# Interface mutations in a minibinder against proteasome assembly chaperone 3

The target is proteasome assembly chaperone 3 from Candidatus Bathyarchaeota.

Target sequence: MAFPKTTSKFIRENGKTFTVYLVEFENAIFSFFFEGESRKIGTMAVATPRTSTSPSSSSLMLGYKNANITRLLSEYLASKFQKIAVSSVFIYLEDDIHTNQILLKLAKSIEIPLT

Starting binder sequence: SEREKRRALRRGARRVNETFSDPAERENAIAIVFGLIYMFFPVVAPDASEEDVRELKRGLKRIGVKLARVFFKHAIDSDRALQRFIDLLDELFS

All structures and changes in binding described here are computed predictions, not measurements.

## Helices 2 and 3 against the target's loops and strands

In the variant carrying E27→H and N28→L, both in binder helix 2, the predicted hold on the target is weaker. In the parent sequence, binder E27 only grazes target E26 and N27, while N28 hydrogen-bonds to target N27. The variant cannot be placed reliably on the target. Leucine's side chain cannot form that bond, which may explain the decline, although the two mutations are not separated.

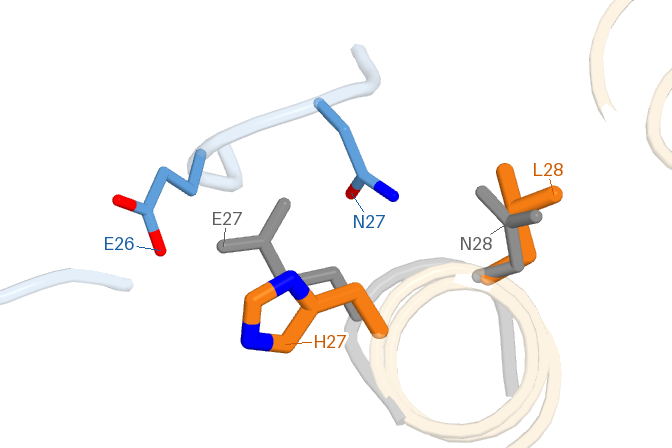
Binder E27→H and N28→L beside target E26 and N27, with old side chains in gray, new ones in orange and target residues in blue. Each close-up shows one of several predicted models, with close polar atoms joined by dashes; a bond that most other predictions lack is treated as absent in the text.

In a word, the prediction for E27→Q with F71→W is worse. Binder F71, in helix 3, rests against target A28 and I84, and the variant has no dependable binding orientation. The larger indole may fit that site poorly, though a contribution from position 27 cannot be excluded.

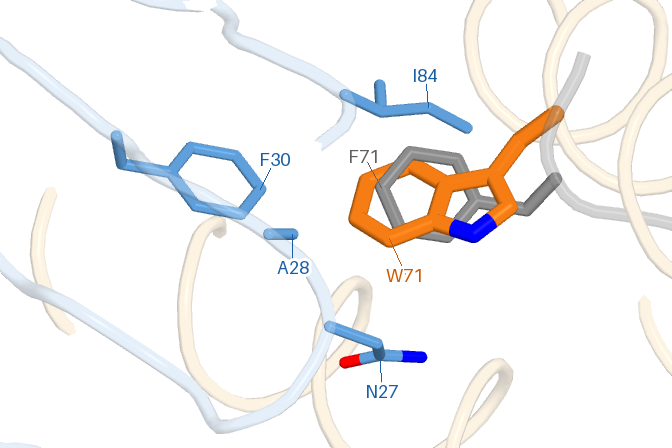
Binder F71→W with target N27, A28, F30 and I84.

Taken together, E27→V and F34→N appear to disfavor binding in the model. Binder F34, in helix 2, lies against target F3, P4 and F25, a nonpolar patch that a small polar amide would probably cover poorly. The variant's placement is uncertain, so its new contacts cannot be read.

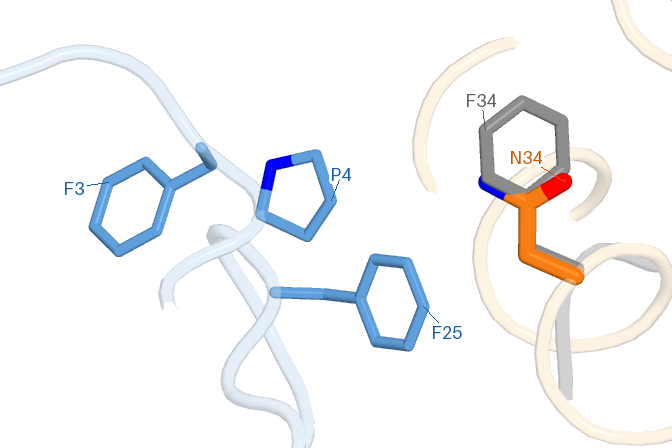
Binder F34→N with target F3, P4 and F25.

Assessed against the parent sequence, a binder with I63→M and V70→S in helix 3 is predicted to underperform. Binder I63 originally touches target M61, and V70 meets target V46 and I84. No well-defined complex emerges for the variant. Serine brings a hydroxyl to an aliphatic surface and methionine is more flexible than isoleucine, so either could be responsible.

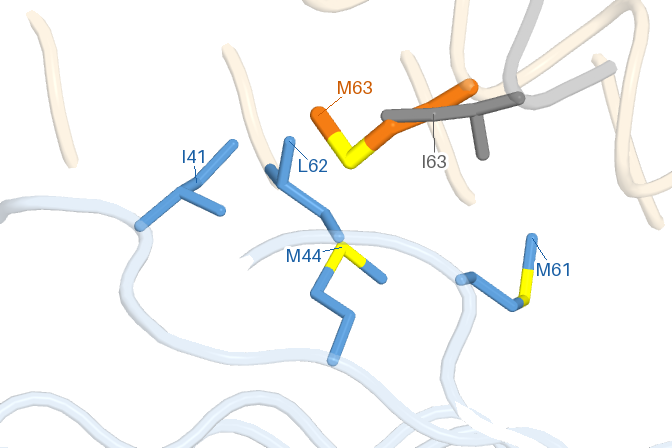
Binder I63→M with target I41, M44, M61 and L62.

In the M39→T variant, the binder's modelled hold is weaker. M39 reaches from helix 2 into a hydrophobic cluster of target F30, F32, I41 and M44. This mutation alone leaves the binding mode unresolved, plausibly because threonine is too short and polar to fill the site. The starting design remains the parent sequence.

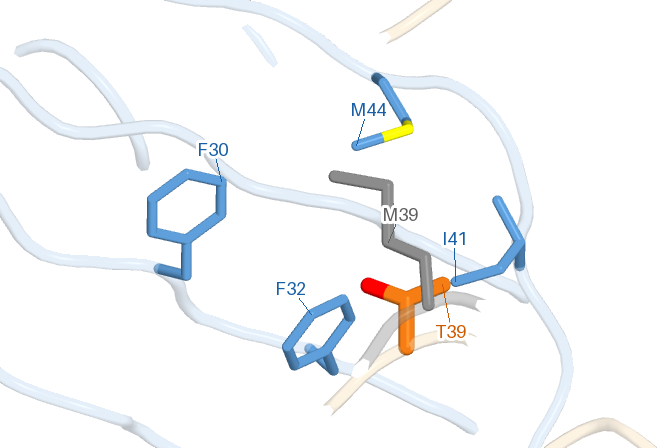
Binder M39→T with target F30, F32, I41 and M44.

## The end of helix 2 and the surrounding interface

Summed up in a word, the computed result for P42→L with A45→P is better. Binder P42, late in helix 2, only brushes target R39, whereas L42 settles against both R39 and F32. Binder A13 also gains contact with target M1, and binder V43 with target K40. Loop position 45 makes no lasting contact as either residue. Leucine may add nonpolar coverage and regularize the helix, while proline may stiffen the loop. Their shares are unknown, and both are carried forward.

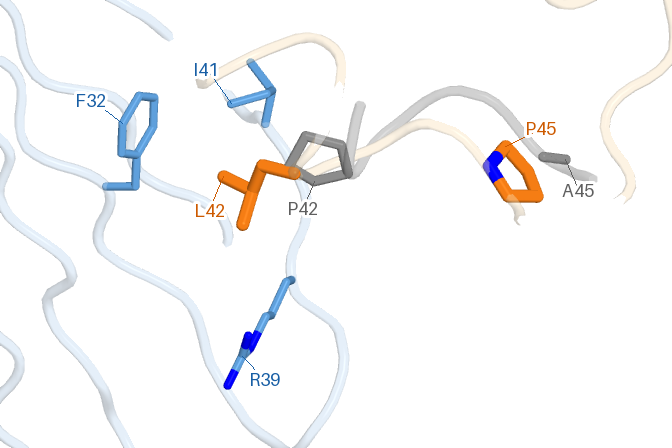
Binder P42→L and A45→P with target F32, R39 and I41.

As a pair, L9→G and F71→L appear to strongly disfavor predicted binding. Binder L9, in helix 1, leans on target F3, while F71 covers target A28 and I84. The variant finds no reliable position. Both mutations remove nonpolar surface, and glycine may also destabilize its helix.

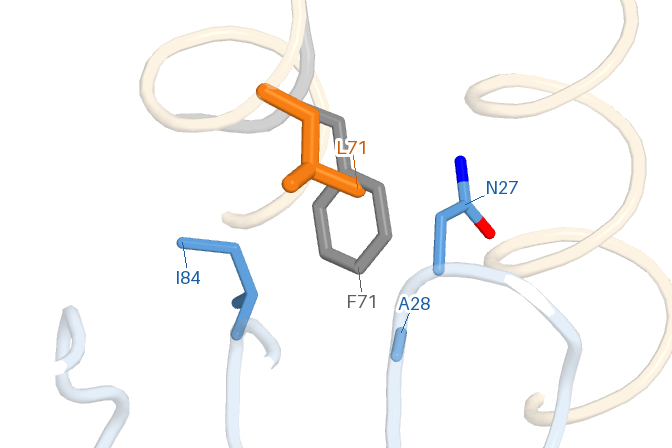
Binder F71→L with target N27, A28 and I84.

With V43→T and Q83→R, the binder is expected to underperform the parent sequence. Threonine keeps valine's contacts from helix 2 to target K40 and I41, and position 83, in helix 4, has no stable target contact before or after. The contacts do not explain the decline, although a hydroxyl may be less suitable than a methyl group beside target I41.

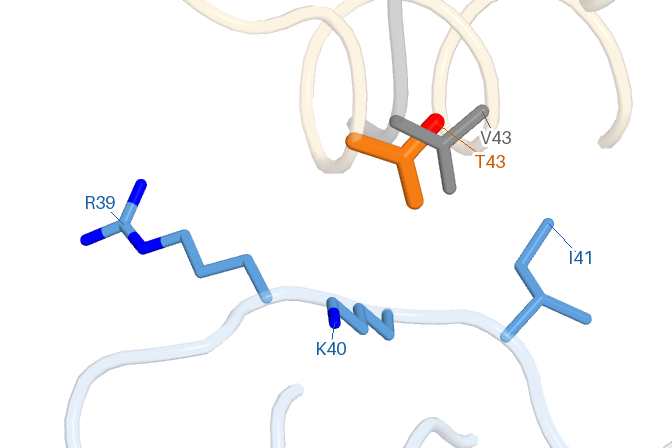
Binder V43→T with target R39, K40 and I41.

In the variant combining I30→L and M39→L in helix 2, the predicted hold is far weaker. Binder position 30 trades a glancing contact with target F25 for packing against target M1. L39 retains target F32, I41 and M44 but loses F30. Branched leucine may lack methionine's reach, which would agree with the threonine result, but I30→L could share the cost.

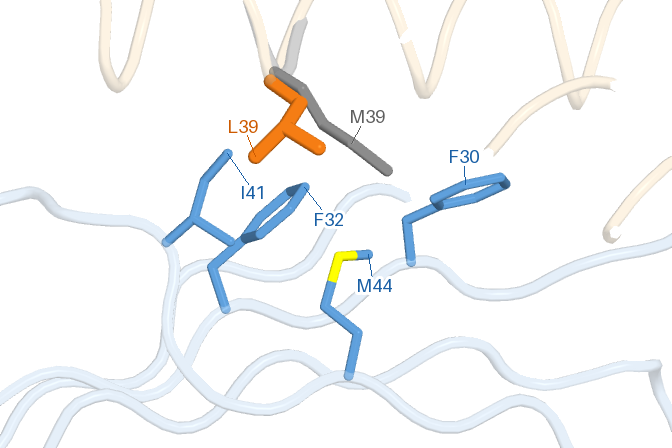
Binder M39→L with target F30, F32, I41 and M44.

## The surfaces at target L62 and F25

Taken on its own, G59→L appears to strongly favor binding in the prediction. Binder G59, in helix 3, has no persistent target contact, whereas leucine reaches L62 on a target strand. The gain probably reflects newly buried nonpolar surface, perhaps helped by leucine's greater helix propensity. L59 joins the parent sequence.

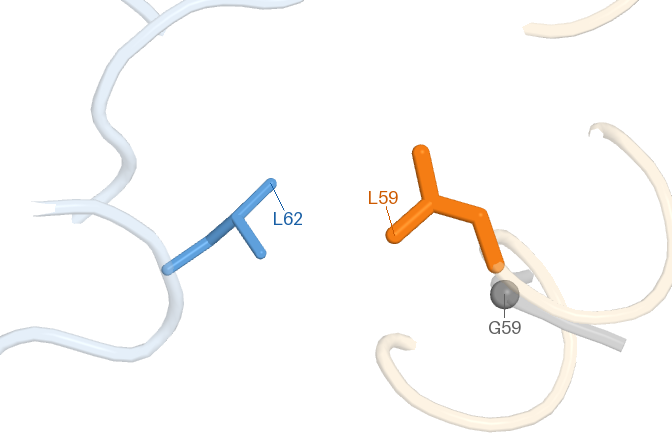
Binder G59→L with target L62.

On assessment, the A31→Y binder is predicted to fall far below the parent sequence. A31, in helix 2, sits against target F25, and with tyrosine there the complex is no longer well defined. The helix probably approaches the target too closely here to admit an aromatic ring.

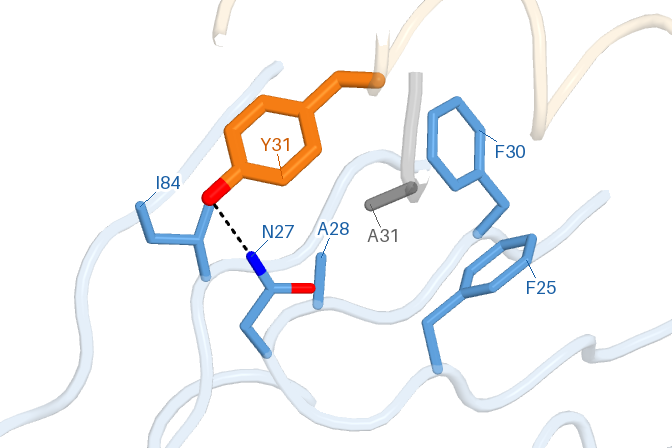
Binder A31→Y with target F25, N27, A28, F30 and I84.

## Helices 1 and 2 along the target's N-terminal region

In the variant with F34→L and Y38→W, both in helix 2, the computed hold is far weaker. Binder F34 touches target P4 and F25 in the parent sequence, and leucine keeps only F25. Binder Y38 spans target P4, T6, Y21 and V23, whereas tryptophan gives up P4 and T6 and picks up F32.

The effects spread further. Binder R6 and L9 lose target F3, and binder M39 loses target M44. Binder E27 comes close to the like-charged target E26, while binder L42 and I63 gain target Y21 and I41, respectively. This suggests a shift in how the binder sits, possibly to accommodate the indole, although this variant cannot apportion the loss.

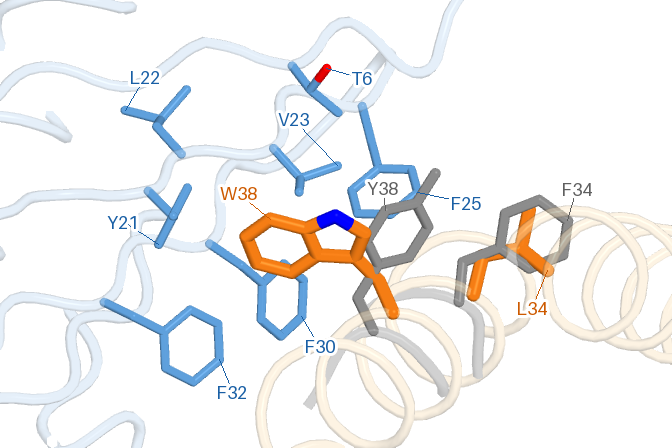
Binder Y38→W and F34→L with target T6, Y21, L22, V23, F25, F30 and F32.

The one-word prediction for L9→M with E27→N is worse. Binder L9 contacts target F3, but methionine finds no steady partner. Binder position 27 stays marginal, skimming target N27 before and both E26 and N27 afterward. Loss of the F3 contact is a plausible cause, though it is not isolated.

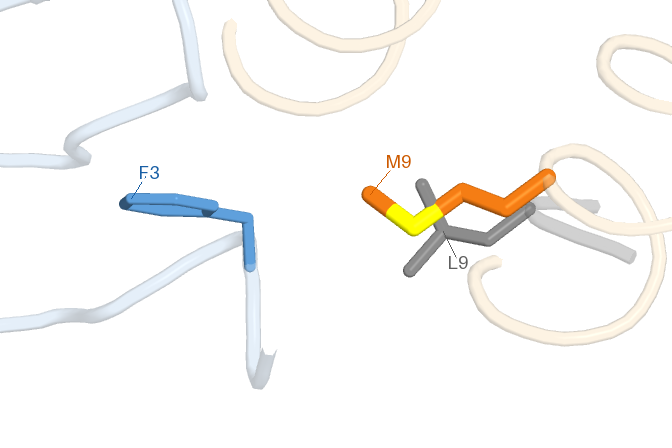
Binder L9→M with target F3.

Taken jointly, R6→K and Y38→M appear to weigh heavily against modelled binding. Binder R6, in helix 1, lies along target F3, a contact that lysine does not sustain. M38 keeps only target V23, leaving P4, T6 and Y21. Both mutations thus seem to loosen the attachment to the target's N-terminal segment.

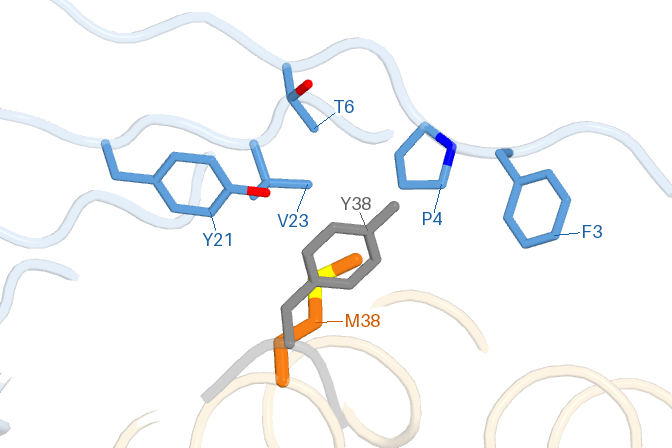
Binder Y38→M with target F3, P4, T6, Y21 and V23.

## The target's strand face and the binder's periphery

Compared with the parent sequence, a binder bearing L42→E and I63→E is predicted to perform far worse. Binder L42 rests on target F32 and R39, and I63 now lies against target M44. The variant has no trustworthy placement. Burying carboxylates against nonpolar side chains is probably costly, and any attraction to target R39 seems insufficient to compensate.

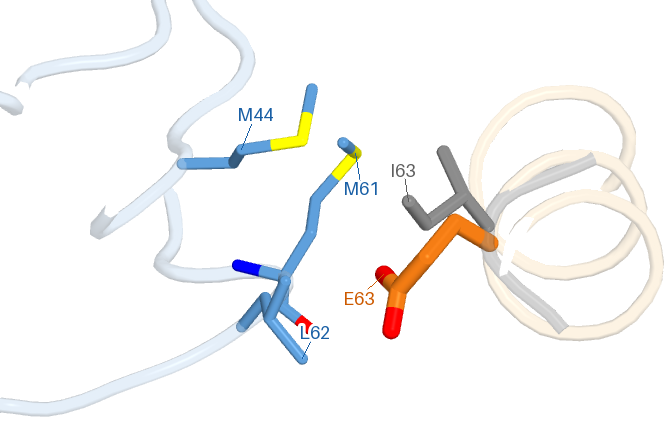
Binder I63→E, with the variant laid onto the parent sequence's pose, beside target M44, M61 and L62.

In the variant with L9→Q and Y38→L, the expected hold is far weaker. Glutamine still touches target F3, though it offers the ring a more polar partner. L38 keeps target Y21 and V23 and adds F32, but loses P4 and T6. Every replacement of binder Y38 loses those same contacts, which suggests that they matter, although each comes with a second mutation.

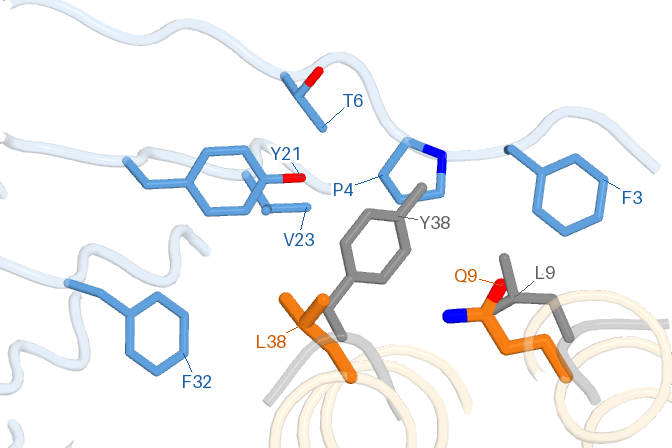
Binder Y38→L and L9→Q with target F3, P4, T6, Y21, V23 and F32.

Put briefly, the prediction for L59→Q with L67→S is far worse. In helix 3, binder L59 meets target L62, and L67 nests among target F30, V46, M61 and V86. The variant's orientation cannot be established. Polar replacements probably undermine the hydrophobic face that this helix presents to the strands.

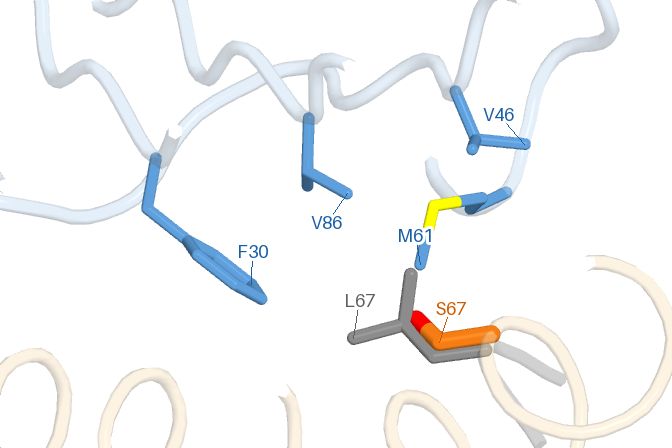
Binder L67→S with target F30, V46, M61 and V86.

Considered together, F34→L and S78→P appear to favor predicted binding. L34 keeps target F25 and releases P4, while binder L42 gains target Y21. Position 78, in helix 4, has no steady target contact in either form. A smaller residue at 34 may let helix 2 settle differently, or proline may restrain the local backbone, and the contacts do not decide between these. Both mutations are carried forward. The result also suggests that the earlier loss with F34→L and Y38→W depends on the tryptophan.

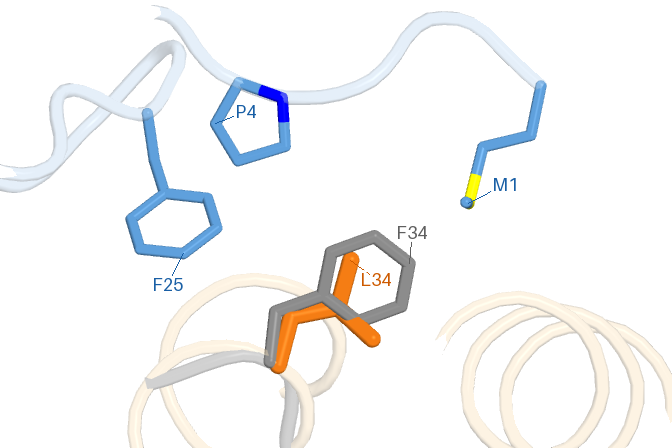
Binder F34→L with target M1, P4 and F25.

Assessed with S1→G, the binder is predicted to perform about like the parent sequence. Neither serine nor glycine at the binder's N-terminus engages the target consistently, which fits a neutral result. The mutation is not retained.

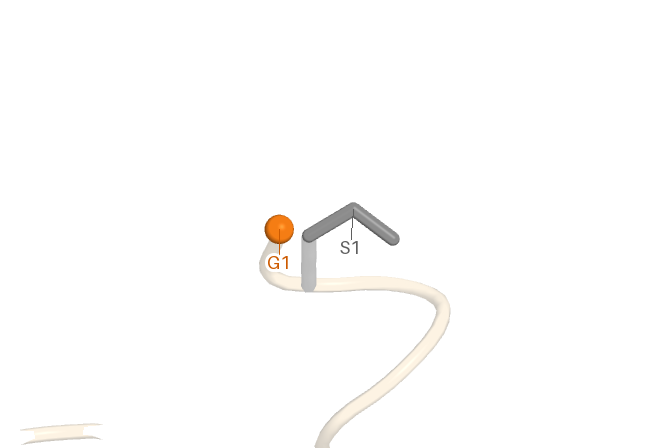
Binder S1→G, with no target residue close enough to be drawn.

## The whole interface

The best design overall carries F34→L, P42→L, A45→P, G59→L and S78→P. It is predicted to bind far better than the starting design, and its interface is modelled with confidence.

Final binder sequence: SEREKRRALRRGARRVNETFSDPAERENAIAIVLGLIYMFFLVVPPDASEEDVRELKRLLKRIGVKLARVFFKHAIDPDRALQRFIDLLDELFS

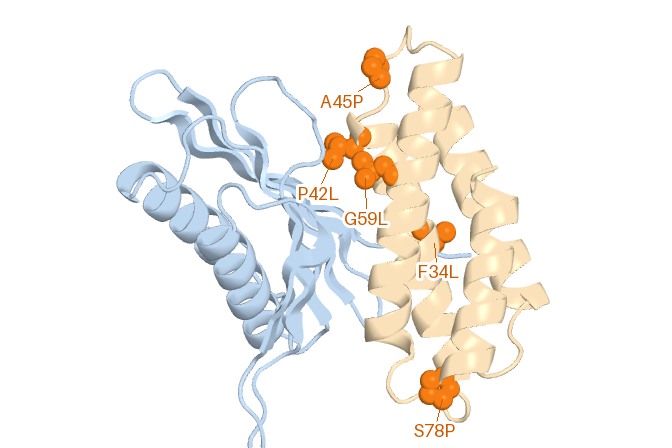
The whole final complex, with the target in pale blue, the binder in pale orange and side chains that differ from the start as orange spheres.

The predictions favor a broad nonpolar face formed by binder helices 2 and 3. On helix 2, they favor a long, flexible methionine at 39 for target F30, F32, I41 and M44, and tyrosine at 38 to span target P4, T6, Y21 and V23. Against target F25, a small alanine suits position 31, and leucine can serve at 34. Binder L42 and V43 extend the face toward the target loop from R39 to I41.

On helix 3, leucine at 59 facing target L62 gives the clearest predicted gain from a single mutation. Nonpolar binder residues I63, L67, V70 and F71 cover the neighboring strand surface. Binder L9 adds contact with target F3 from helix 1. Hydrogen bonds run from binder N28 to target N27, and from binder K66, which is never varied, to the backbone of target M61.

The predictions disfavor a bulky ring at binder position 31 and a short polar residue at 39. Less directly, because the evidence comes from paired mutations, they also disfavor replacing binder Y38, L9 or F71, removing the N28 hydrogen bond, and putting polar or charged groups into the nonpolar face. Overall, they favor keeping the closely fitted central side chains and adding hydrophobic contact where a helix passes a nonpolar target residue without yet engaging it.